Side-chain replacements in a minibinder against an ArsR family regulator

A tryptophan in a loop near the C terminus was the most distinctive residue of the site on the target, an ArsR family transcriptional regulator from Burkholderiaceae. The binder was a helical miniprotein of 66 residues. All structures and changes in binding were computed predictions, not bench measurements.

Target sequence: MKRTTYHGLAAAVPANLPDPLPEPAVSDLRLDAIFSALADPLRLTIVRRLLLESEAYDHPCSWFGFNRAKSSLTHHFKALREAGVIRQRQYGLERRSRVRTEDLDSRFPGLLQLVTAWDPPGNEQG

Starting binder: SDEELAEQYRQLAREKARFERRMRRRERRSGGPSPKDEIVLRLFNRWMALIAREMLRRLRARMAAA

A model of the two together, with the target as the first chain:
């Protein structure tokens, strides 16, 4: 059996990677805070899209194509970052997001599989 | 291991119980259940169900080997 690790997951890391915006340390991650952040249909969709559809290291808000006000979307990304689900970096005028996959797999094995298997309620008749 | 899986289940049950206490407090203040809290409970319950299913699968495998 040869499909054992993260080897096949990599998008290339950007050469000039900015420092992450403020986020919880791995040891400070709390499951109840993570679930509370994921308890919104849009936030659950954001995370599922990053896990299932990502073809780059991280993604700007525009990659998602949401039909929502920018200030509303900023709030949702901030909630995910503050819970420790995503990591964000500021690239000049553009903010990009990535799931903290290794950290979440280390602290909460099985959590990301749960998220990818979950049908969000806000994904109505879609 | 089986012991690690069982401990994971118990830890999840403890986290769910803590959340439920906070949820009941919020429900008293707001006069009813919150849709957000219901989603969180479903996440806890689904994850616990997946662990229970795996524990049952391992038990069945041991019984078949005996």
């Amino acid at each position: 059996m040869k499909r054992t690790t993260y080897h096949g997951l990599a998008a290339a890391v950007p050469a000039n990677l900015p420092d992450p915006l403020p986020e919880p340390a791995v040891s400070d991650l709390r499951l109840d805070a993570i679930f509370s952040a994921l308890a919104d249909p849009l936030r659950l969709t954001i995370v599922r899209r990053l896990l299932l559809e990502s073809e780059a290291y991280d993604h700007p808000c525009s990659w998602f194509g949401f039909n929502r006000a920018k200030s509303s979307l900023t709030h949702h990304f901030k909630a995910l970052r503050e819970a420790g689900v995503i990591r964000q970096r500021q690239y000049g005028l553009e903010r990009r997001s990535r799931v903290r996959t290794e950290d979440l797999d280390s602290r909460f094995p099985g959590l990301l599989q749960l998220v990818t298997a979950w049908d969000p309620p806000g994904n109505e008749q879609g | 291991s089986d012991e690690e899986l069982a401990e994971q289940y118990r830890q999840l049950a403890r986290e769910k119980a803590r959340f439920e206490r906070r949820m009941r407090r919020r429900e008293r203040r707001s006069g009813g259940p919150s849709p957000k809290d219901e989603i969180v409970l479903r996440l806890f319950n689904r994850w616990m169900a997946l662990i229970a299913r795996e524990m049952l699968r391992r038990l069945r495998a041991r019984m078949a080997a005996a």

At each step, a script made one or more replacements in the reference, meaning the best design so far. The first reference was the starting binder, which could not be placed reliably on the target.

Step 1. p.Lys36Asn with p.Arg46Met — predicted call: no difference. Both replacements removed a positive charge from the binder's second helix, leaving a short amide at one position and a flexible nonpolar chain at the other. The binder's placement stayed uncertain, so there were no contacts to compare, and the starting design remained the reference.

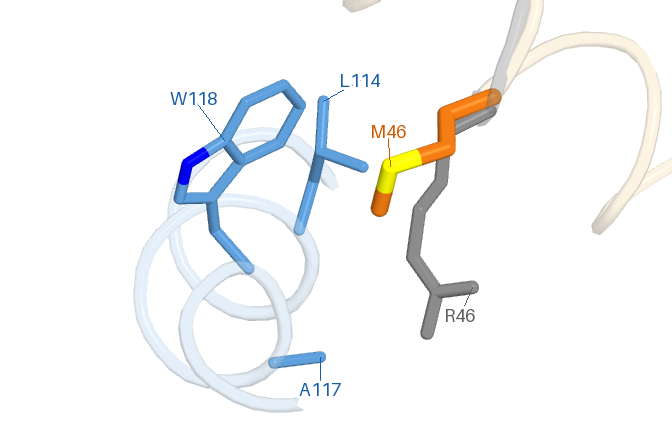
Close-up of p.Arg46Met, with the old side chain in gray, the new one in orange, and target residues Leu114, Ala117 and Trp118 in blue. These views use one predicted model apiece and draw its polar contacts as dashes; only those that persist from model to model count as bonds in the text.

Step 2. The p.Gln11Glu variant's predicted affinity probably stayed level with the reference. The replacement put a negative charge on the binder's first helix with almost no change in shape. Neither version settled into a dependable binding mode, and the glutamate was not kept.

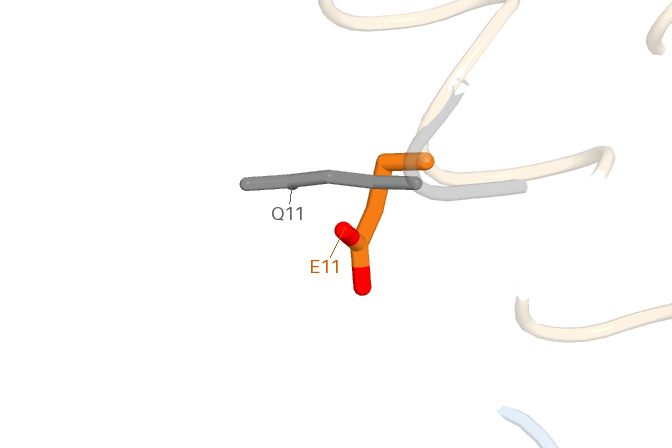
Close-up of p.Gln11Glu, with no target residue near enough to be drawn.

Step 3. Change: p.Val40Ser with p.Arg42Lys. Predicted effect on the binder's hold on the target: looser. On the second helix, a small hydrophobic residue became polar and one basic residue replaced another. With no trustworthy complex for either design, contacts could not explain the decline. Both replacements were dropped.

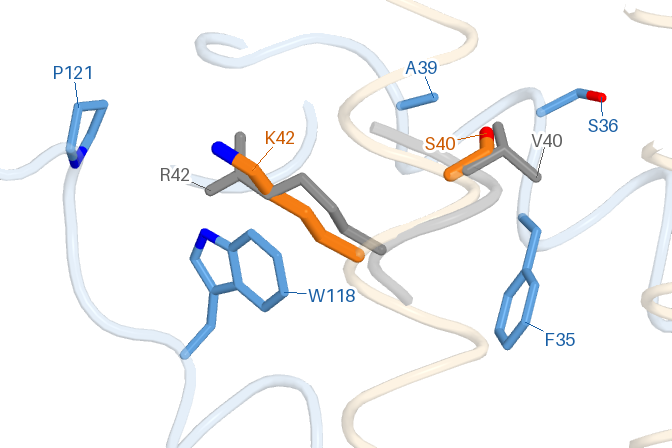
Close-up of p.Val40Ser and p.Arg42Lys with target Phe35, Ser36, Ala39, Trp118 and Pro121.

Step 4. p.Ile39Arg with p.Arg46Ala — predicted call: better. The binder now took up a defined position, with its second helix against the target. Binder Arg39 lay against target Ala39 and hydrogen-bonded to its backbone, while binder Ala46 rested on target Trp118. A methyl group may have let the helix approach the indole ring more closely than arginine had, but the two replacements could not be credited separately. Both entered the reference.

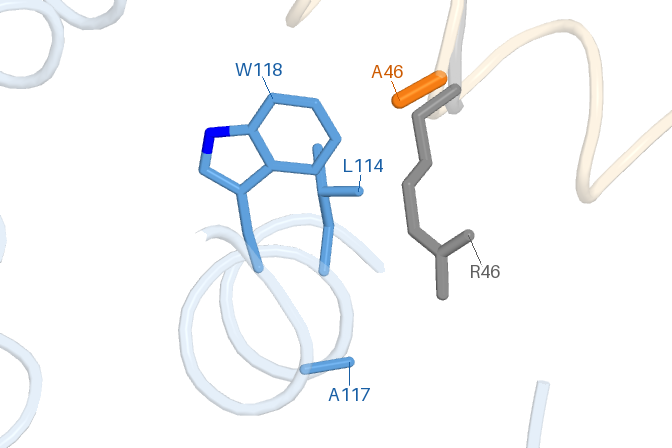
Close-up of p.Arg46Ala with target Leu114, Ala117 and Trp118.

Step 5. With p.Leu12Glu and p.Arg39His, modelled affinity probably sank below the reference. Binder Leu12, on the first helix, had only grazed target Leu31, and binder Arg39 had reached the backbone of target Ala39. The variant no longer had a reliable placement. A charge near the target leucine may have been unfavorable, or histidine may have lacked the reach of a long, flexible chain. Neither was retained.

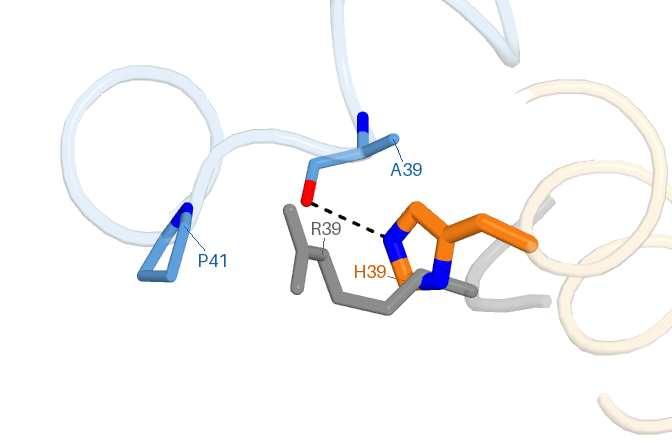
Close-up of p.Arg39His with target Ala39 and Pro41.

Step 6. Change: p.Trp47Tyr. Predicted effect on the binder's hold: much tighter. Binder Trp47 had sat among target Leu31, Phe35, Phe108, Gly110, Leu111 and Leu114. Tyrosine gave up Gly110 and Leu114, added Pro109, and hydrogen-bonded to the target backbone at Phe108 and Pro109. Nearby, binder Ala46 gained contact with target Leu114, and binder Leu50 with target Gly110. The smaller ring seemed to fit this hydrophobic pocket better and let neighboring helix turns settle. This variant became the reference.

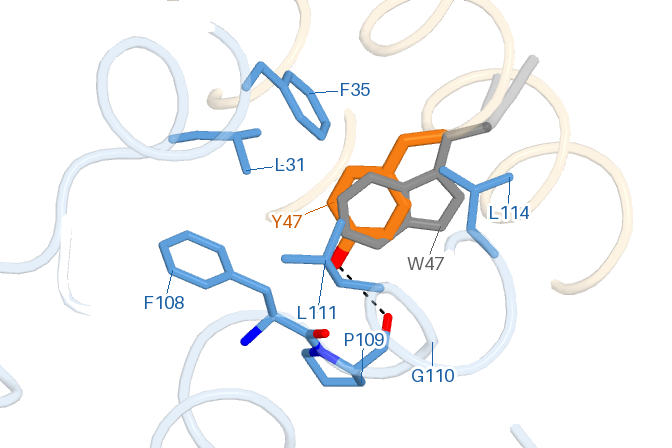
Close-up of p.Trp47Tyr with target Leu31, Phe35, Phe108, Pro109, Gly110, Leu111 and Leu114.

Step 7. p.Ala46Glu with p.Ala49Leu — predicted call: far worse. Binder Glu46 still met target Leu114 and Trp118, whereas position 49 made no lasting contact as either residue. Binder Lys36 no longer sat close to the like charge of target Arg43, but any relief was outweighed. The likeliest cost was stripping water from a carboxylate pressed against nonpolar side chains, although Glu46 was not tested alone. The reference stood.

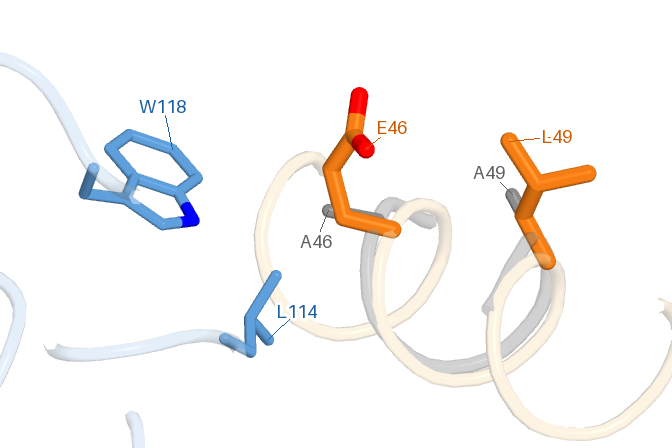
Close-up of p.Ala46Glu and p.Ala49Leu with target Leu114 and Trp118.

Step 8. The p.Leu43Ile variant's computed affinity probably fell below the reference. Binder Leu43 had nestled against target Phe35, Leu38 and Trp118. Isoleucine kept these partners and added target Ala39, so the contacts alone did not explain the loss. Branching next to the backbone may have suited the helix or the local surface less well. Leucine stayed.

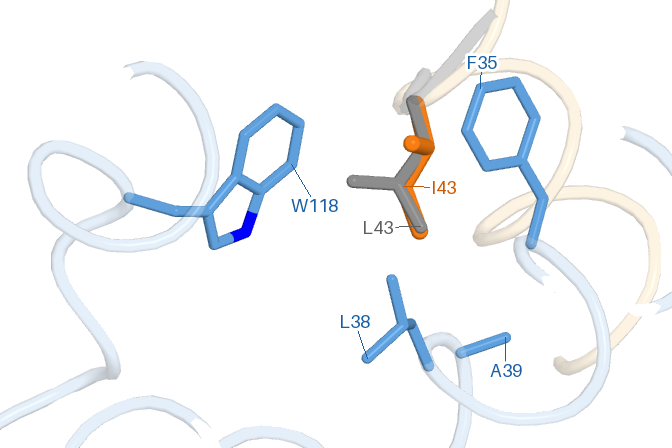
Close-up of p.Leu43Ile with target Phe35, Leu38, Ala39 and Trp118.

Step 9. Change: p.Arg42Ala. Expected effect on the binder's hold: neither tighter nor looser. Binder residue 42 touched target Trp118 both before and after. This suggested that the part of the side chain nearest the backbone was enough, and that the charged tip added little. The reference kept its arginine.

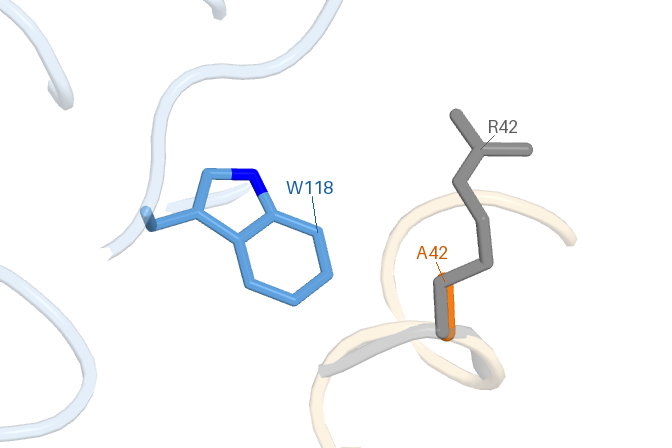
Close-up of p.Arg42Ala with target Trp118.

Step 10. p.Leu43Ile with p.Glu54Thr — predicted call: worse. Binder Ile43 again added target Ala39 to leucine's partners, and position 54 had no stable contact in either form. Binder Phe44 lost its contact with target Leu31, and binder Leu50 lost target Leu114. Since isoleucine alone had been unfavorable in step 8, it was the more plausible cause, perhaps by shifting how the helix lay. The pair was discarded.

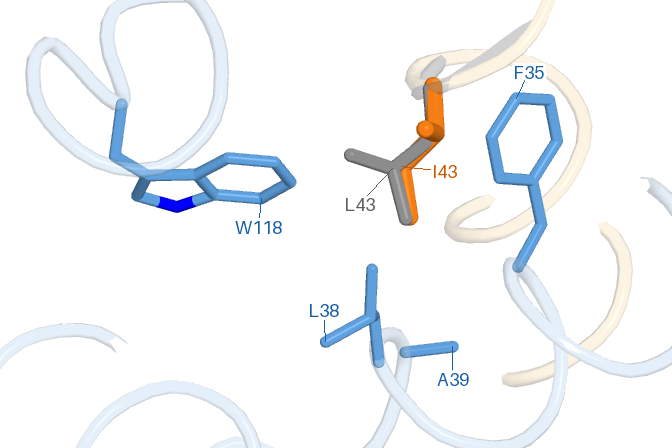
Close-up of p.Leu43Ile alongside target Phe35, Leu38, Ala39 and Trp118.

Step 11. The p.Tyr47Gln variant's predicted affinity probably sank far below the reference. Binder Tyr47 had filled the space among target Leu31, Phe35, Phe108, Pro109 and Leu111; with glutamine, the binder could no longer be positioned with confidence. Glutamine offered hydrogen-bonding groups but no broad nonpolar face, which pointed to the aromatic ring as the feature this pocket needed. Tyrosine was retained.

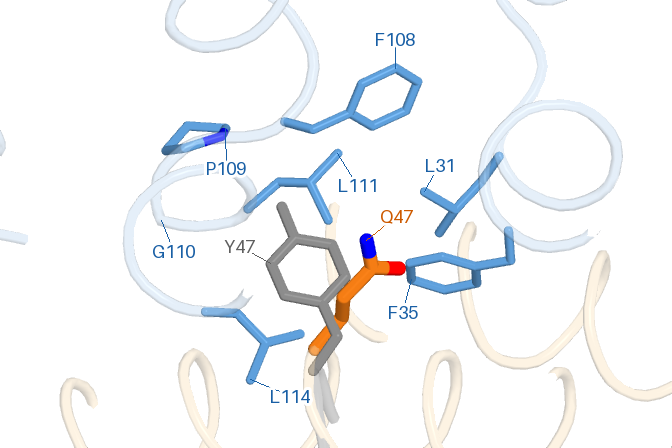
Close-up of p.Tyr47Gln, with the variant overlaid on the earlier design's pose, among target residues including Leu31, Phe35, Phe108 and Pro109.

Step 12. Change: p.Leu50Met. Modelled effect on the binder's hold: about the same. Methionine preserved leucine's contacts with target Gly110 and Leu114 and extended to Gln113. Binder Gln8 also gained a hydrogen bond to the backbone of target Pro109, and binder Val40 met target Ser36. The extra contacts brought no clear benefit, and either nonpolar chain appeared adequate. Leu50 stayed in the reference.

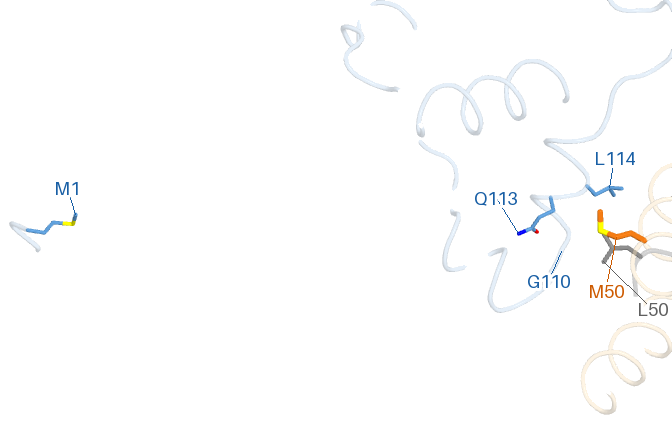
Close-up of p.Leu50Met with target Met1, Gly110, Gln113 and Leu114.

Step 13. p.Ala46Ser with p.Leu50Pro — predicted call: far worse. Binder Ser46 kept target Leu114 but lost Trp118, and binder Pro50 maintained neither of leucine's contacts with target Gly110 and Leu114. Proline, lacking the backbone amide hydrogen that a helix relies on, may have distorted the binding helix. The more polar serine could have added to the cost. Neither was carried forward.

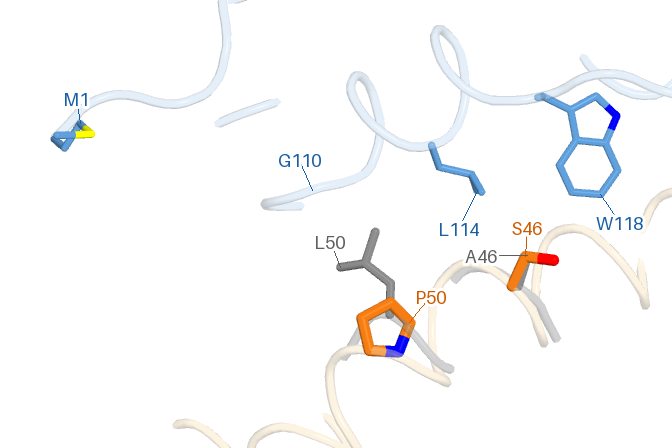
Close-up of p.Ala46Ser and p.Leu50Pro with target Met1, Gly110, Leu114 and Trp118.

Step 14. With p.Tyr47Phe and p.Glu54Asp, expected affinity probably stayed level with the reference. Binder Phe47 lost tyrosine's hydrogen bonds but occupied the same pocket, also touching target Gly110 and Leu114. Binder Gln8 picked up a hydrogen bond to the backbone of target Pro109, binder Ala46 lost target Leu114, and position 54 still had no regular partner. A ring of this size therefore seemed to matter more than its hydroxyl, though the new bond may have compensated. The reference was unchanged.

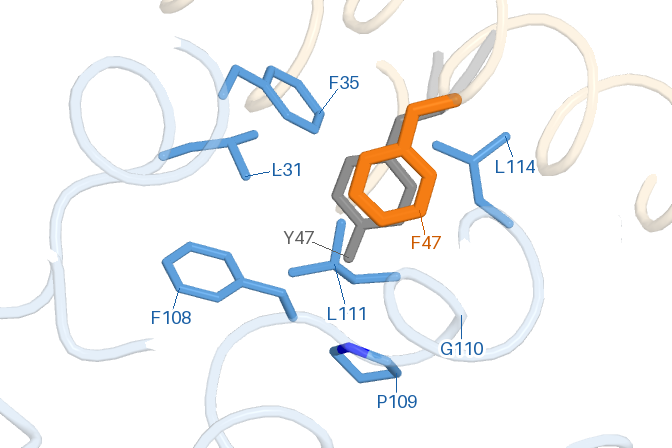
Close-up of p.Tyr47Phe with target Leu31, Phe35, Phe108, Pro109, Gly110, Leu111 and Leu114.

Step 15. Change: p.Arg39Met with p.Glu54Gln. Predicted effect on the binder's hold: neither tighter nor looser. Binder Met39 still leaned on target Ala39, without arginine's hydrogen bond, and binder Gln54 found no steady partner. A long, flexible chain at position 39 apparently sufficed even when uncharged. Neither replacement was adopted.

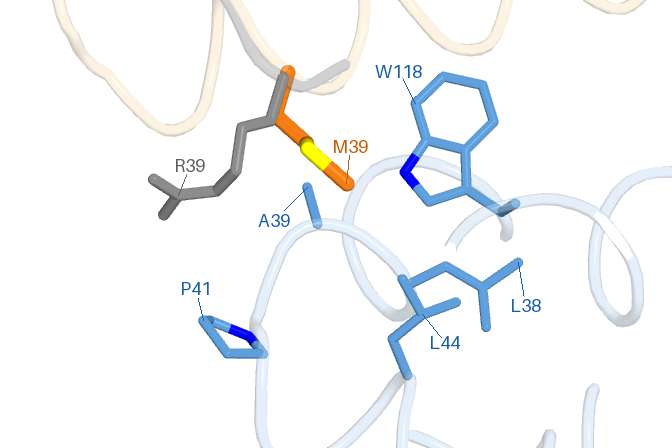
Close-up of p.Arg39Met with target Leu38, Ala39, Pro41, Leu44 and Trp118.

Step 16. p.Phe44Gln — predicted call: far worse. Binder Phe44 had spanned target Leu31, Asp32 and Phe35, whereas glutamine reached only Phe35. Because this replacement came alone, the loss could be assigned to position 44. The phenyl ring probably covered a largely nonpolar stretch of the target helix that a narrower, polar amide could not. Phenylalanine stayed.

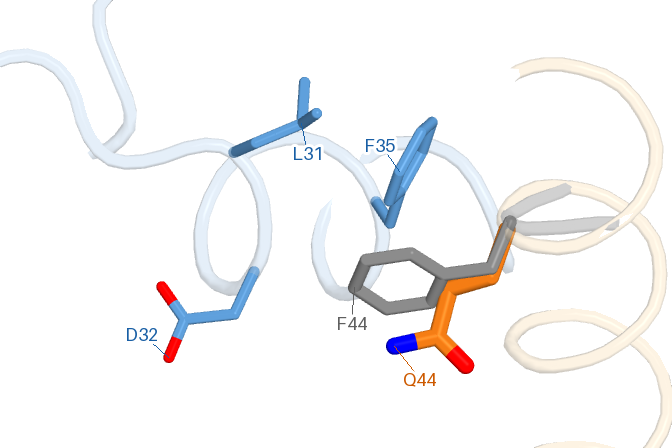
Close-up of p.Phe44Gln with target Leu31, Asp32 and Phe35.

Step 17. With p.Leu12Ala and p.Lys36His, predicted affinity probably rose above the reference. Binder Leu12 had by now been resting against target Leu31. Alanine only brushed that residue, while binder Glu15 gained both packing against it and a hydrogen bond to its backbone. Binder His36 kept lysine's contact with target Ser36 without the like-charge encounter with target Arg43. Binder Leu43 gained target Ala39, and binder Tyr47 lost its packing against target Pro109. Extra room for the first helix, reduced repulsion, or both may have helped. The two replacements were kept together.

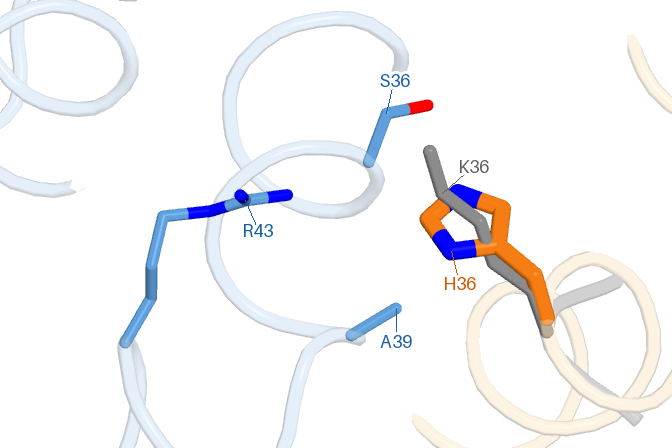
Close-up of p.Lys36His with target Ser36, Ala39 and Arg43.

The step 17 design was the best overall, with a confidently modelled interface and far better predicted binding than the start. It carried p.Leu12Ala, p.Lys36His, p.Ile39Arg, p.Arg46Ala and p.Trp47Tyr.

Final binder: SDEELAEQYRQAAREKARFERRMRRRERRSGGPSPHDERVLRLFNAYMALIAREMLRRLRARMAAA

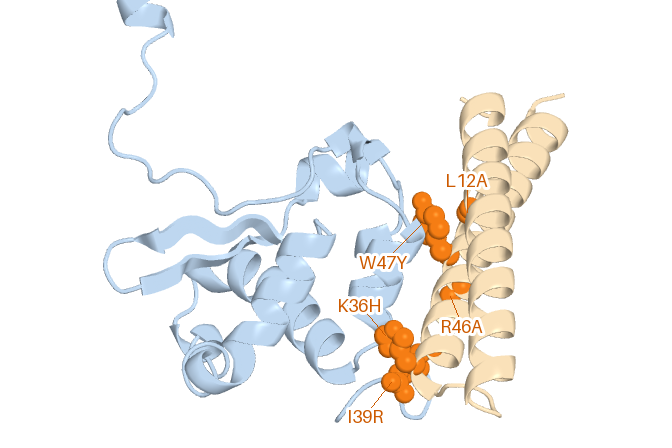
The whole final complex, with the target in pale blue, the binder in pale orange, and side chains that differ from the start as orange spheres.

Against this target, the predictions favored a nonpolar face on the binder's second helix, formed by positions 43, 44, 46, 47 and 50. Position 47 did best with a single aromatic ring, tyrosine or phenylalanine, in the pocket lined by target Leu31, Phe35, Phe108 and Leu111. Binder position 44 favored phenylalanine, and position 43 leucine. Alanine suited position 46, opposite target Leu114 and Trp118, and either leucine or methionine served at 50.

Around that core, the predictions accepted arginine or methionine at binder position 39, and arginine or alanine at 42. They favored a small residue at 12 paired with a mostly neutral histidine at 36. In the final model, the first helix contributed a salt bridge from binder Arg22 to target Asp32 and the hydrogen bond from binder Glu15, which also lay near the like charge of that aspartate; neither position was varied.

The predictions argued most directly against glutamine at binder position 44 or 47, the bulkier tryptophan at 47, and isoleucine at 43. On the weaker evidence of paired replacements, they also disfavored charged or polar residues at 46 and proline at 50.